Editing a nanobody against an HMA domain

The chemical problem at this site was how to grip a surface with few large hydrophobic side chains. The target, an HMA domain-containing protein from the Telluria group, presented an alanine-rich helical face, broken by glutamines and flanked by a strand. Alanines offer shallow nonpolar contact, while amides and exposed backbone need well-placed hydrogen-bond partners.

Target sequence: MQTTVLNIVGMSDAEKAQAVAATLQAMAGVSAINITTTRGQAEIKYDGAVVSPQILADQLSRAGYPAQPEGASSGSCCGGCCGG

Starting nanobody: QVQLVESGGGSAQPGGSLRLSCAVSGSISGNFIRGWFRQAPGKQRELVARIYRSGGRTNYADSVKGRFTISRDNGWNTVYLQSNSLKPEDSAVYYCNVMYYDDETQTLNIYWGQGTQVTVSS

Here is the predicted structure of the unmutated complex.
Amino acid sequence: MQTTVLNIVGMSDAEKAQAVAATLQAMAGVSAINITTTRGQAEIKYDGAVVSPQILADQLSRAGYPAQPEGASSGSCCGGCCGG
Amino acid sequence: QVQLVESGGGSAQPGGSLRLSCAVSGSISGNFIRGWFRQAPGKQRELVARIYRSGGRTNYADSVKGRFTISRDNGWNTVYLQSNSLKPEDSAVYYCNVMYYDDETQTLNIYWGQGTQVTVSS
Repeated sequence: MQTTVLNIVGMSDAEKAQAVAATLQAMAGVSAINITTTRGQAEIKYDGAVVSPQILADQLSRAGYPAQPEGASSGSCCGGCCGG
Repeated sequence: QVQLVESGGGSAQPGGSLRLSCAVSGSISGNFIRGWFRQAPGKQRELVARIYRSGGRTNYADSVKGRFTISRDNGWNTVYLQSNSLKPEDSAVYYCNVMYYDDETQTLNIYWGQGTQVTVSS
């Protein structure tokens, strides 16, 4: 099991936290969810073989809760090569 | 303290039906979500159906849409899953659940039943 923290825009009350949790719980591979509305964060324990932090964040964004994994950077195809 | 008790599981033939029930004891405050999940051996637990206290909205997994129906009694003491047109791949342990977030304690409250086995055999 792996753990990620997502920063979630606009998750500041219990109704939104509950909707976020419901969205995450419906996804395969999610085993535990902790939500802090005062920080706008969700800590998620997940099975990396089934789901990833980006998939989790994408699903939340589709539900109207823009989210990004904490510590995520812009992706690039240039990791380990100099060409395009 | 919230406890959930499932019933109605058992064996069915392909194409058959079962009605699962989930009774709650204790009190649940606020806008909670009741639901059914299932887990087959060697697979991840998956959402089957969910019903929202607020507005009575429902949500179903694509694999059961049109075959399963979630419902509840007027007092939200019991929620039901009417499982029709059962297939062998529907065989799993079915768990009911309730979820709500308590903003005062910053706590997501999730309670699960003990599970009820559903077996569909040819």

All structures and outcomes here are computed estimates that only experiments could confirm. Numbering runs sequentially along each chain, without an antibody scheme. Each trial was compared with the parent, the best design up to that point.

Trial 1, M99L with Y100M in CDR3, ranked level with the parent. Leu99 kept methionine's contacts with target Ala21 and Gln25 but not Ala22, and binder Asn97 gained a hydrogen bond to Gln25. Tyr100 had only grazed target Gln18, so its replacement probably cost little. The parent stayed.

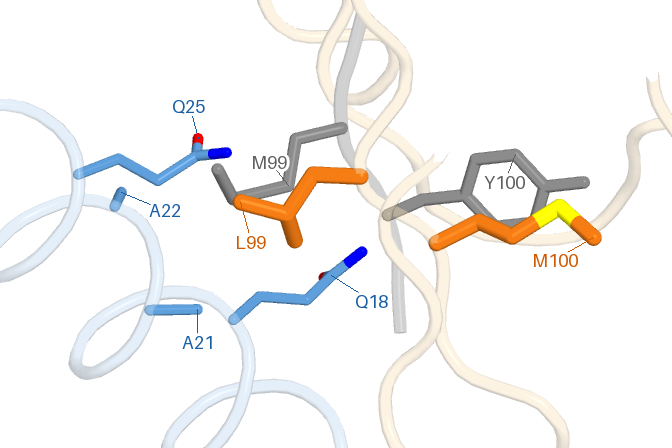
M99L and Y100M near target Gln18, Ala21, Ala22 and Gln25, with old side chains gray, new ones orange and target residues blue. Throughout, dashed lines are the polar contacts of just the one model drawn; only those that persist from model to model count as bonds in the text.

Trial 2 tried M99E with Y100R, and the predicted effect was neutral. Glu99 traded nonpolar packing for a hydrogen bond to target Gln25, while Arg100 made no lasting contact. Contacts gained and lost elsewhere may have balanced out, and neither edit was kept.

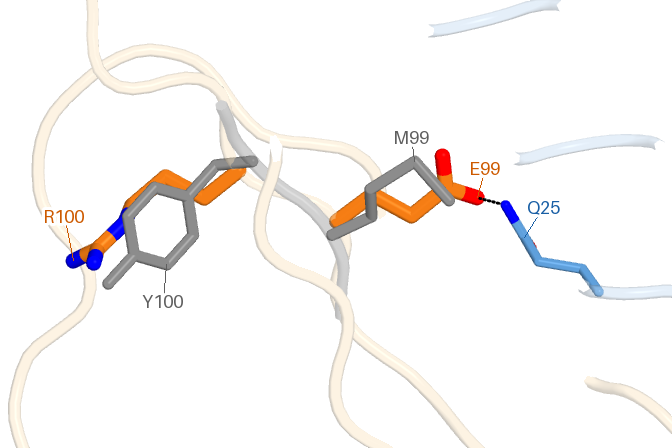
M99E and Y100R near target Gln25, with the old binder overlaid on the new pose.

In trial 3, N31T in CDR1 and R50Y in CDR2 were predicted to be tolerated, without improving on the parent. Thr31 preserved a backbone hydrogen bond to target Gln18, which needs no particular side chain. Tyr50 still lay against target Ala22 but lacked arginine's bond to its backbone.

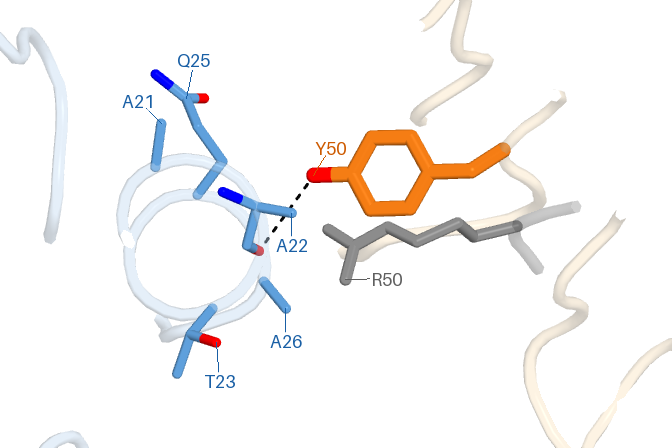
R50Y beside target Ala22, Gln25 and Ala26.

Trial 4 paired R53S in CDR2 with Y100E and left the ranking essentially unchanged. Neither new side chain engaged the target, and the old ones had hardly done so, which suggested permissive positions. The starting design remained the parent.

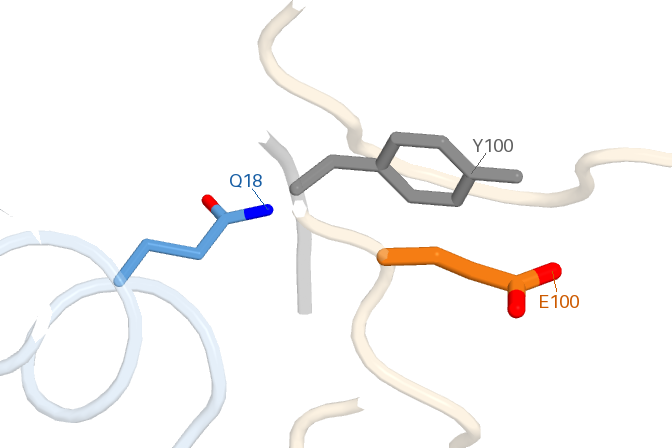
Y100E near target Gln18.

Trial 5, R50F with I110H in CDR3, ranked far worse. No reliable binding arrangement emerged. Arg50 had bonded to target Ala22, and Ile110 had brushed Gln25. Since the similar Tyr50 had been tolerated, the more polar His110 was a plausible but unproven cause.

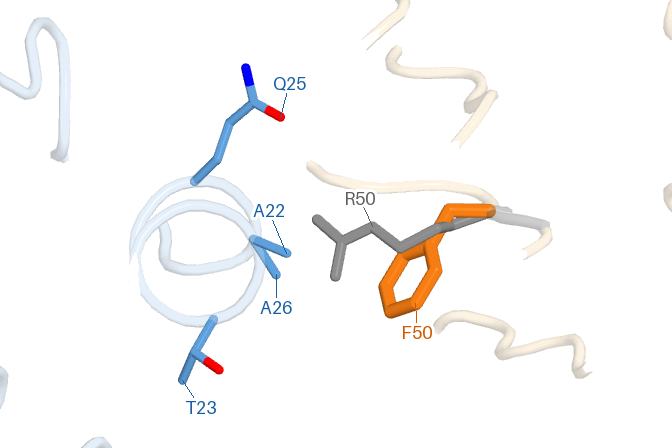
R50F overlaid on the earlier design's pose, near target Ala22, Gln25 and Ala26.

For trial 6, Y52W in CDR2 with N109Q in CDR3, the predicted effect was positive. Tyr52 had only skimmed target Ala22, and neither new residue held a persistent contact, so the contacts did not explain the gain. This design became the parent.

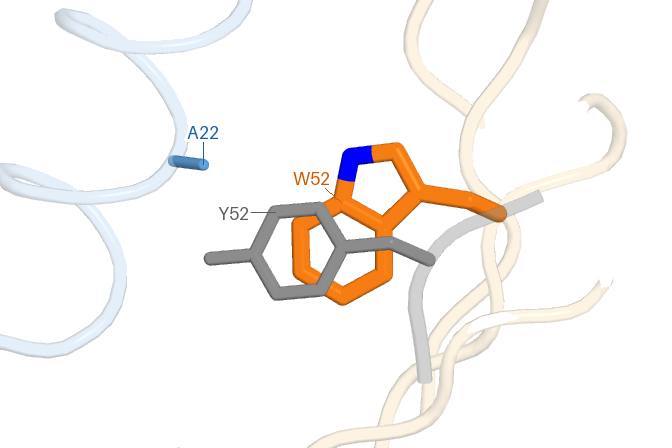
Y52W near target Ala22.

Trial 7 combined M99I and Y101K in CDR3, which were predicted to be severely damaging. The complex could not be modelled with confidence. Met99 had covered target Ala21 and Gln25, while Tyr101 had lain across Ala14, Ala17 and Thr37. A flexible, charged lysine would probably replace that ring poorly, though branched Ile99 may also have contributed.

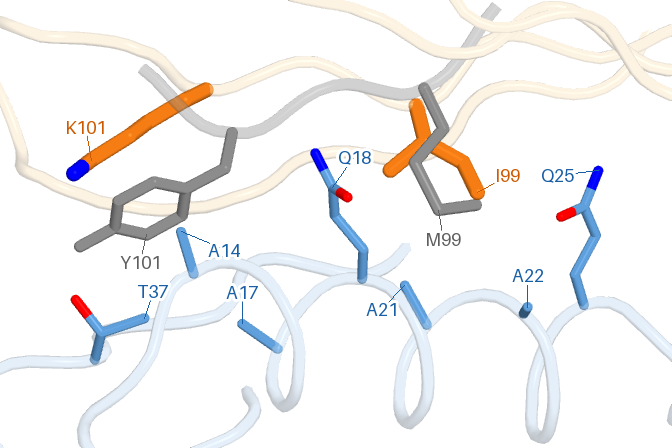
M99I and Y101K with target Ala14, Ala17, Ala21, Gln25 and Thr37.

Trial 8, M99N with Y101S, ranked lower. Asn99 merely brushed target Gln18, Ser101 lost tyrosine's contacts, and the nanobody shifted. Small polar side chains apparently left too much of the alanine-rich face uncovered.

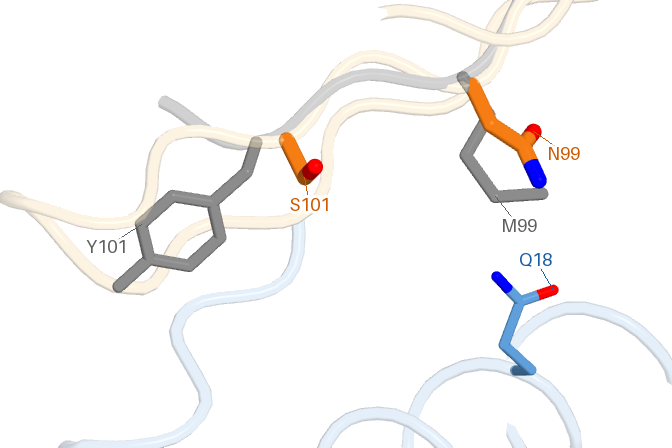
M99N and Y101S near target Gln18, with the old binder overlaid on the new pose.

In trial 9, M99D with I110H had a strongly negative predicted effect. The model found no dependable pose. Both edits put polar groups where nonpolar ones had met the target, Met99 at Ala21 and Gln25, and Ile110 at Ile33. The cost of shedding water from those groups could explain the result.

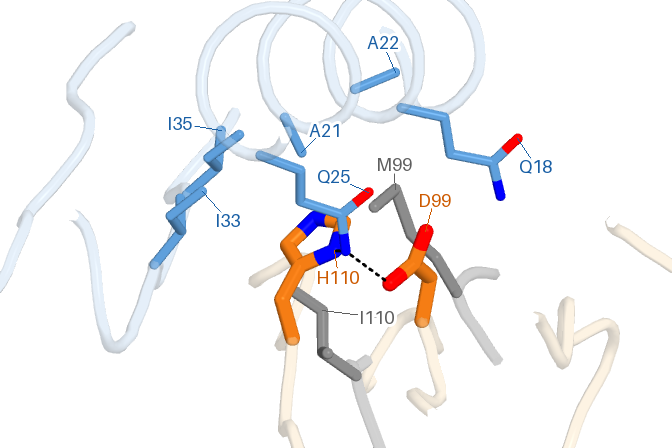
I110H and M99D near target Ala21, Gln25 and Ile33.

Trial 10, I33V in CDR1 with R50P, ranked worse. Binder Val33, like the isoleucine before it, only grazed the helix. Pro50 lost both the packing and the hydrogen bond at target Ala22; proline has no donor and may also have strained the nanobody's own strand.

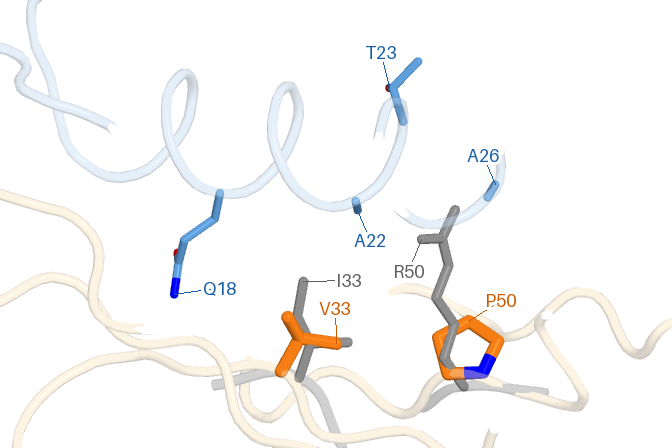
R50P and I33V near target Gln18 and Ala22.

Trial 11 introduced Q106E and I110M in CDR3, a pair predicted to be advantageous. Glu106 kept the backbone pairing with target Thr37 and the contact with Thr38, adding a backbone hydrogen bond to Thr37. Where Ile110 had touched only target Ile33, Met110 spread across Ser31, Ala32 and Ile33 and paired backbones with Ile33. Binder Arg50 also bonded to target Gln25, and Trp112 to the backbone of target Ser31. CDR3 seemed better seated along the strand, though neither edit could take sole credit. Both were carried forward.

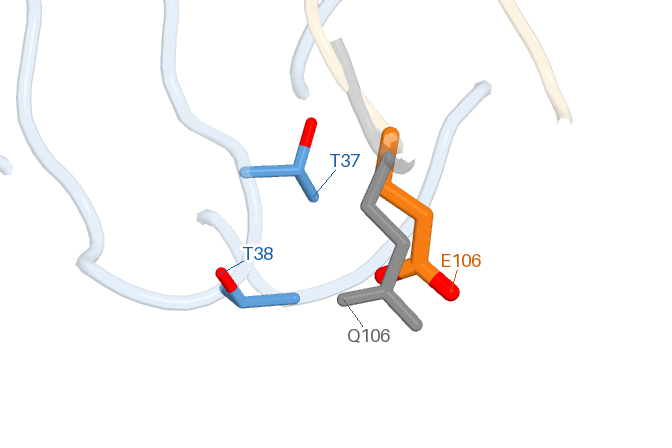
Q106E beside target Thr37 and Thr38.

Trial 12, R50S with N97D in CDR3, ranked far lower. Binder Arg50 and Asn97 had both hydrogen-bonded to target Gln25. Ser50 was probably too short to reach, and Asp97 made only a glancing contact. The nanobody shifted, and its Met99 left target Ala21 and Gln25.

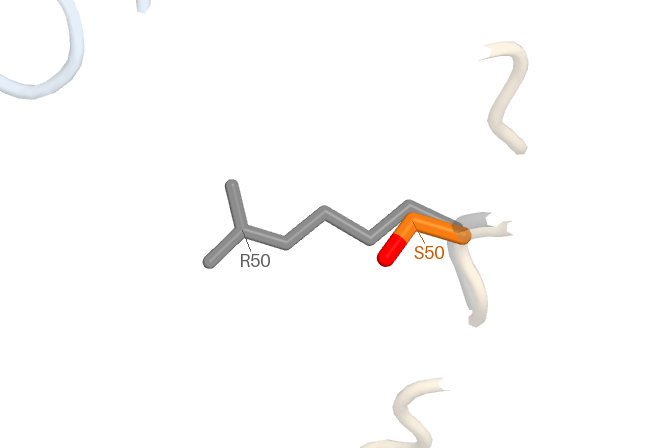
R50S, with the old binder overlaid on the new pose and no target residue close enough to draw.

With F32L in CDR1 and N97R, trial 13 was predicted to be highly damaging. No trustworthy pose remained. Binder Phe32 had rested on target Gln18, and Asn97 had bonded to Gln25. Arginine might have crowded a space suited to a compact amide, but the lost ring could also have mattered.

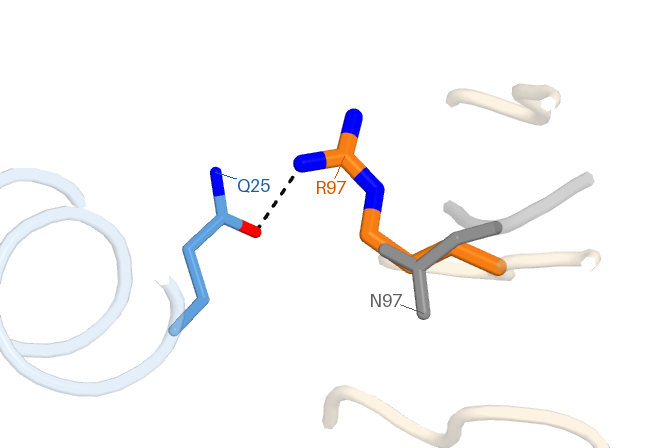
N97R near target Gln25.

Trial 14, G30P in CDR1 with M110S, ranked much worse. Binder position 30 stayed clear of the target. Ser110 gave up methionine's packing and backbone pairing along the strand, only skimming target Gln25, and binder Glu106 lost its bonds to target Thr37. The long side chain may have helped hold the loop in place.

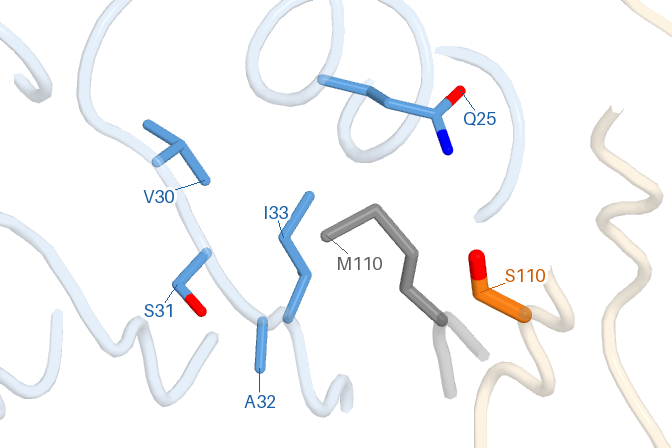
M110S near target Gln25, Ser31, Ala32 and Ile33.

Trial 15 made F32Y and, in CDR3, L108F, and the predicted effect was negative. Tyr32 still met target Gln18. Phe108 kept leucine's backbone pairing with target Ile35 but reached Ala14 and no longer touched Ala21. The rigid ring possibly fitted less well between helix and strand, although the contacts gave no clear reason.

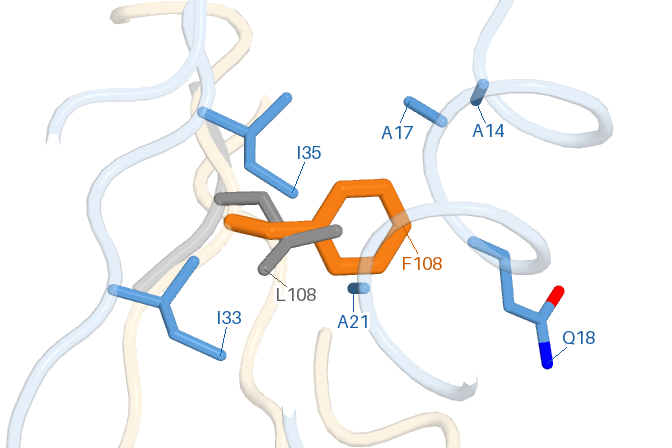
L108F among target Ala14, Ala17, Gln18, Ala21 and Ile35.

N97D with E106G, in trial 16, ranked lower. Asp97 still bonded to target Gln25, and Gly106 kept the backbone bonds to Thr37 but lost contact with Thr38. The pose shifted, taking binder Met99 off target Ala21. A more flexible loop or the new charge could have been responsible.

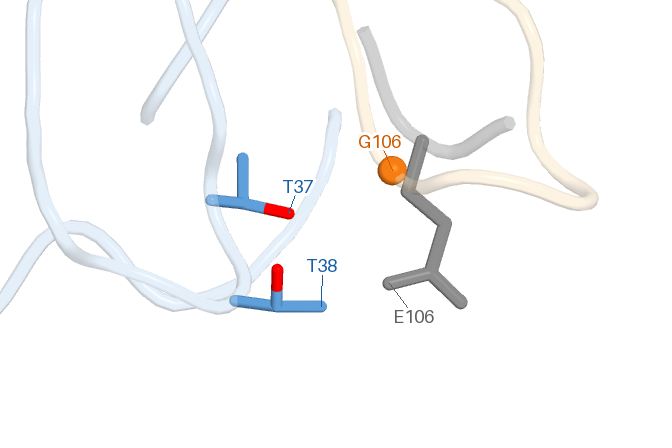
E106G beside target Thr37 and Thr38.

Trial 17, G30D with M110S, had a large negative predicted effect. Asp30 made no lasting contact, and Ser110 only brushed target Gln25 and Ile33, again without the backbone pairing. The repeat pointed to the loss of Met110, though both trials had also removed a glycine that might shape CDR1.

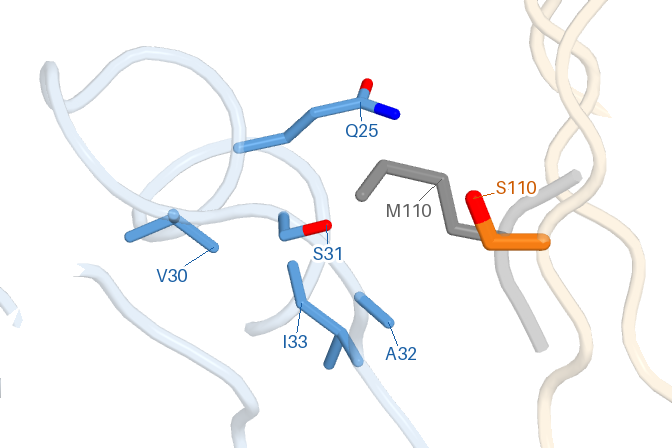
M110S with target Gln25, Ser31, Ala32 and Ile33.

In trial 18, I33V with Y101W ranked worse. Binder Val33 lost isoleucine's contact with target Ala22, while Trp101 touched Ala17 and Thr37 as well as tyrosine's partner, Ala14. The wider contact brought no net benefit, perhaps because of the shorter valine, also present in trial 10.

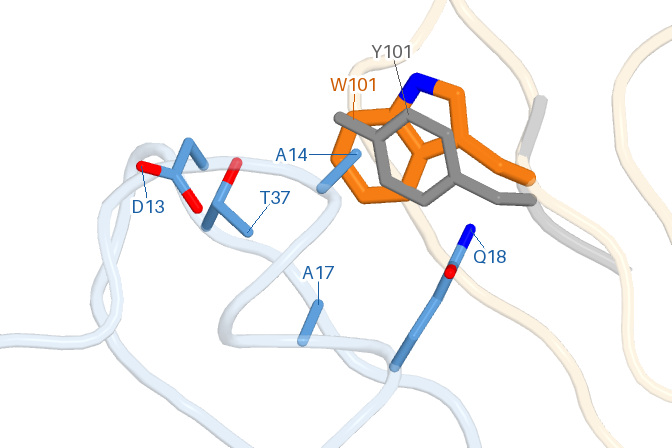
Y101W near target Ala14, Ala17 and Thr37.

Trial 19, N31R with M99L, ranked higher. Binder Asn31 had no steady partner in this parent, whereas Arg31 reached target Ala14. Leu99 retained methionine's contacts with Ala21 and Gln25. Its appearance in neutral trial 1 suggested that arginine's reach supplied the gain, but this was not tested alone. Both edits were kept.

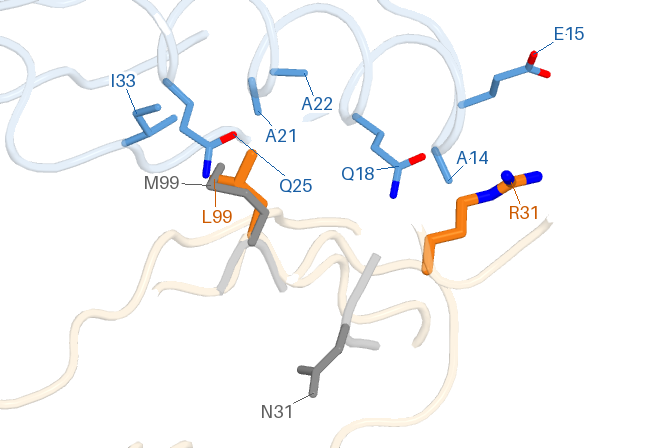
M99L and N31R along target Ala14, Glu15, Gln18, Ala21 and Gln25.

That design was the best overall, carrying N31R, Y52W, M99L, Q106E, N109Q and I110M. It ranked far better than the start, and its interface was predicted with confidence.

Final nanobody: QVQLVESGGGSAQPGGSLRLSCAVSGSISGRFIRGWFRQAPGKQRELVARIWRSGGRTNYADSVKGRFTISRDNGWNTVYLQSNSLKPEDSAVYYCNVLYYDDETETLQMYWGQGTQVTVSS

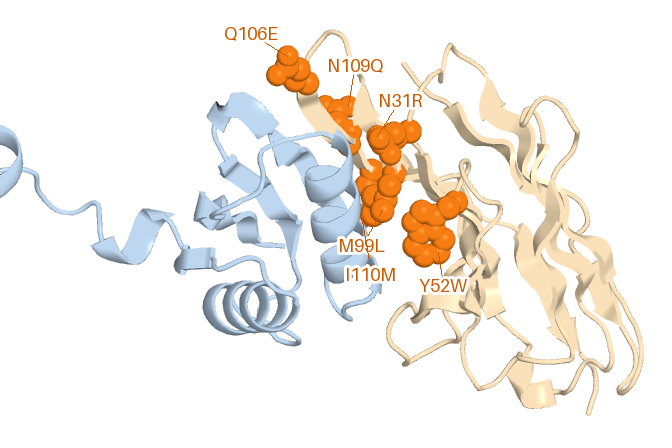
The final complex, with the target pale blue, the binder pale orange and side chains that differ from the start as orange spheres.

The predictions favored a CDR3 that paired with the target's backbone while covering the adjacent helix. Binder Glu106, Leu108 and Met110 bonded to the main chain of target Thr37, Ile35 and Ile33 respectively, with a long nonpolar side chain preferred at 110 and leucine at 108. The helix suited binder leucine or methionine at 99, tyrosine at 101, isoleucine at 33 and possibly arginine at 31. Target Gln25 was best served by hydrogen bonds from binder Arg50 and Asn97, with framework Phe37 resting against it.

The predictions disfavored designs with serine or histidine at binder position 110, short polar residues at 99, lysine or serine at 101, proline or serine at 50, or a charge at 97. Larger rings at 101 and 108 brought no gain, while 53 and 100 appeared permissive. Because every trial changed two residues, these preferences remained inferences.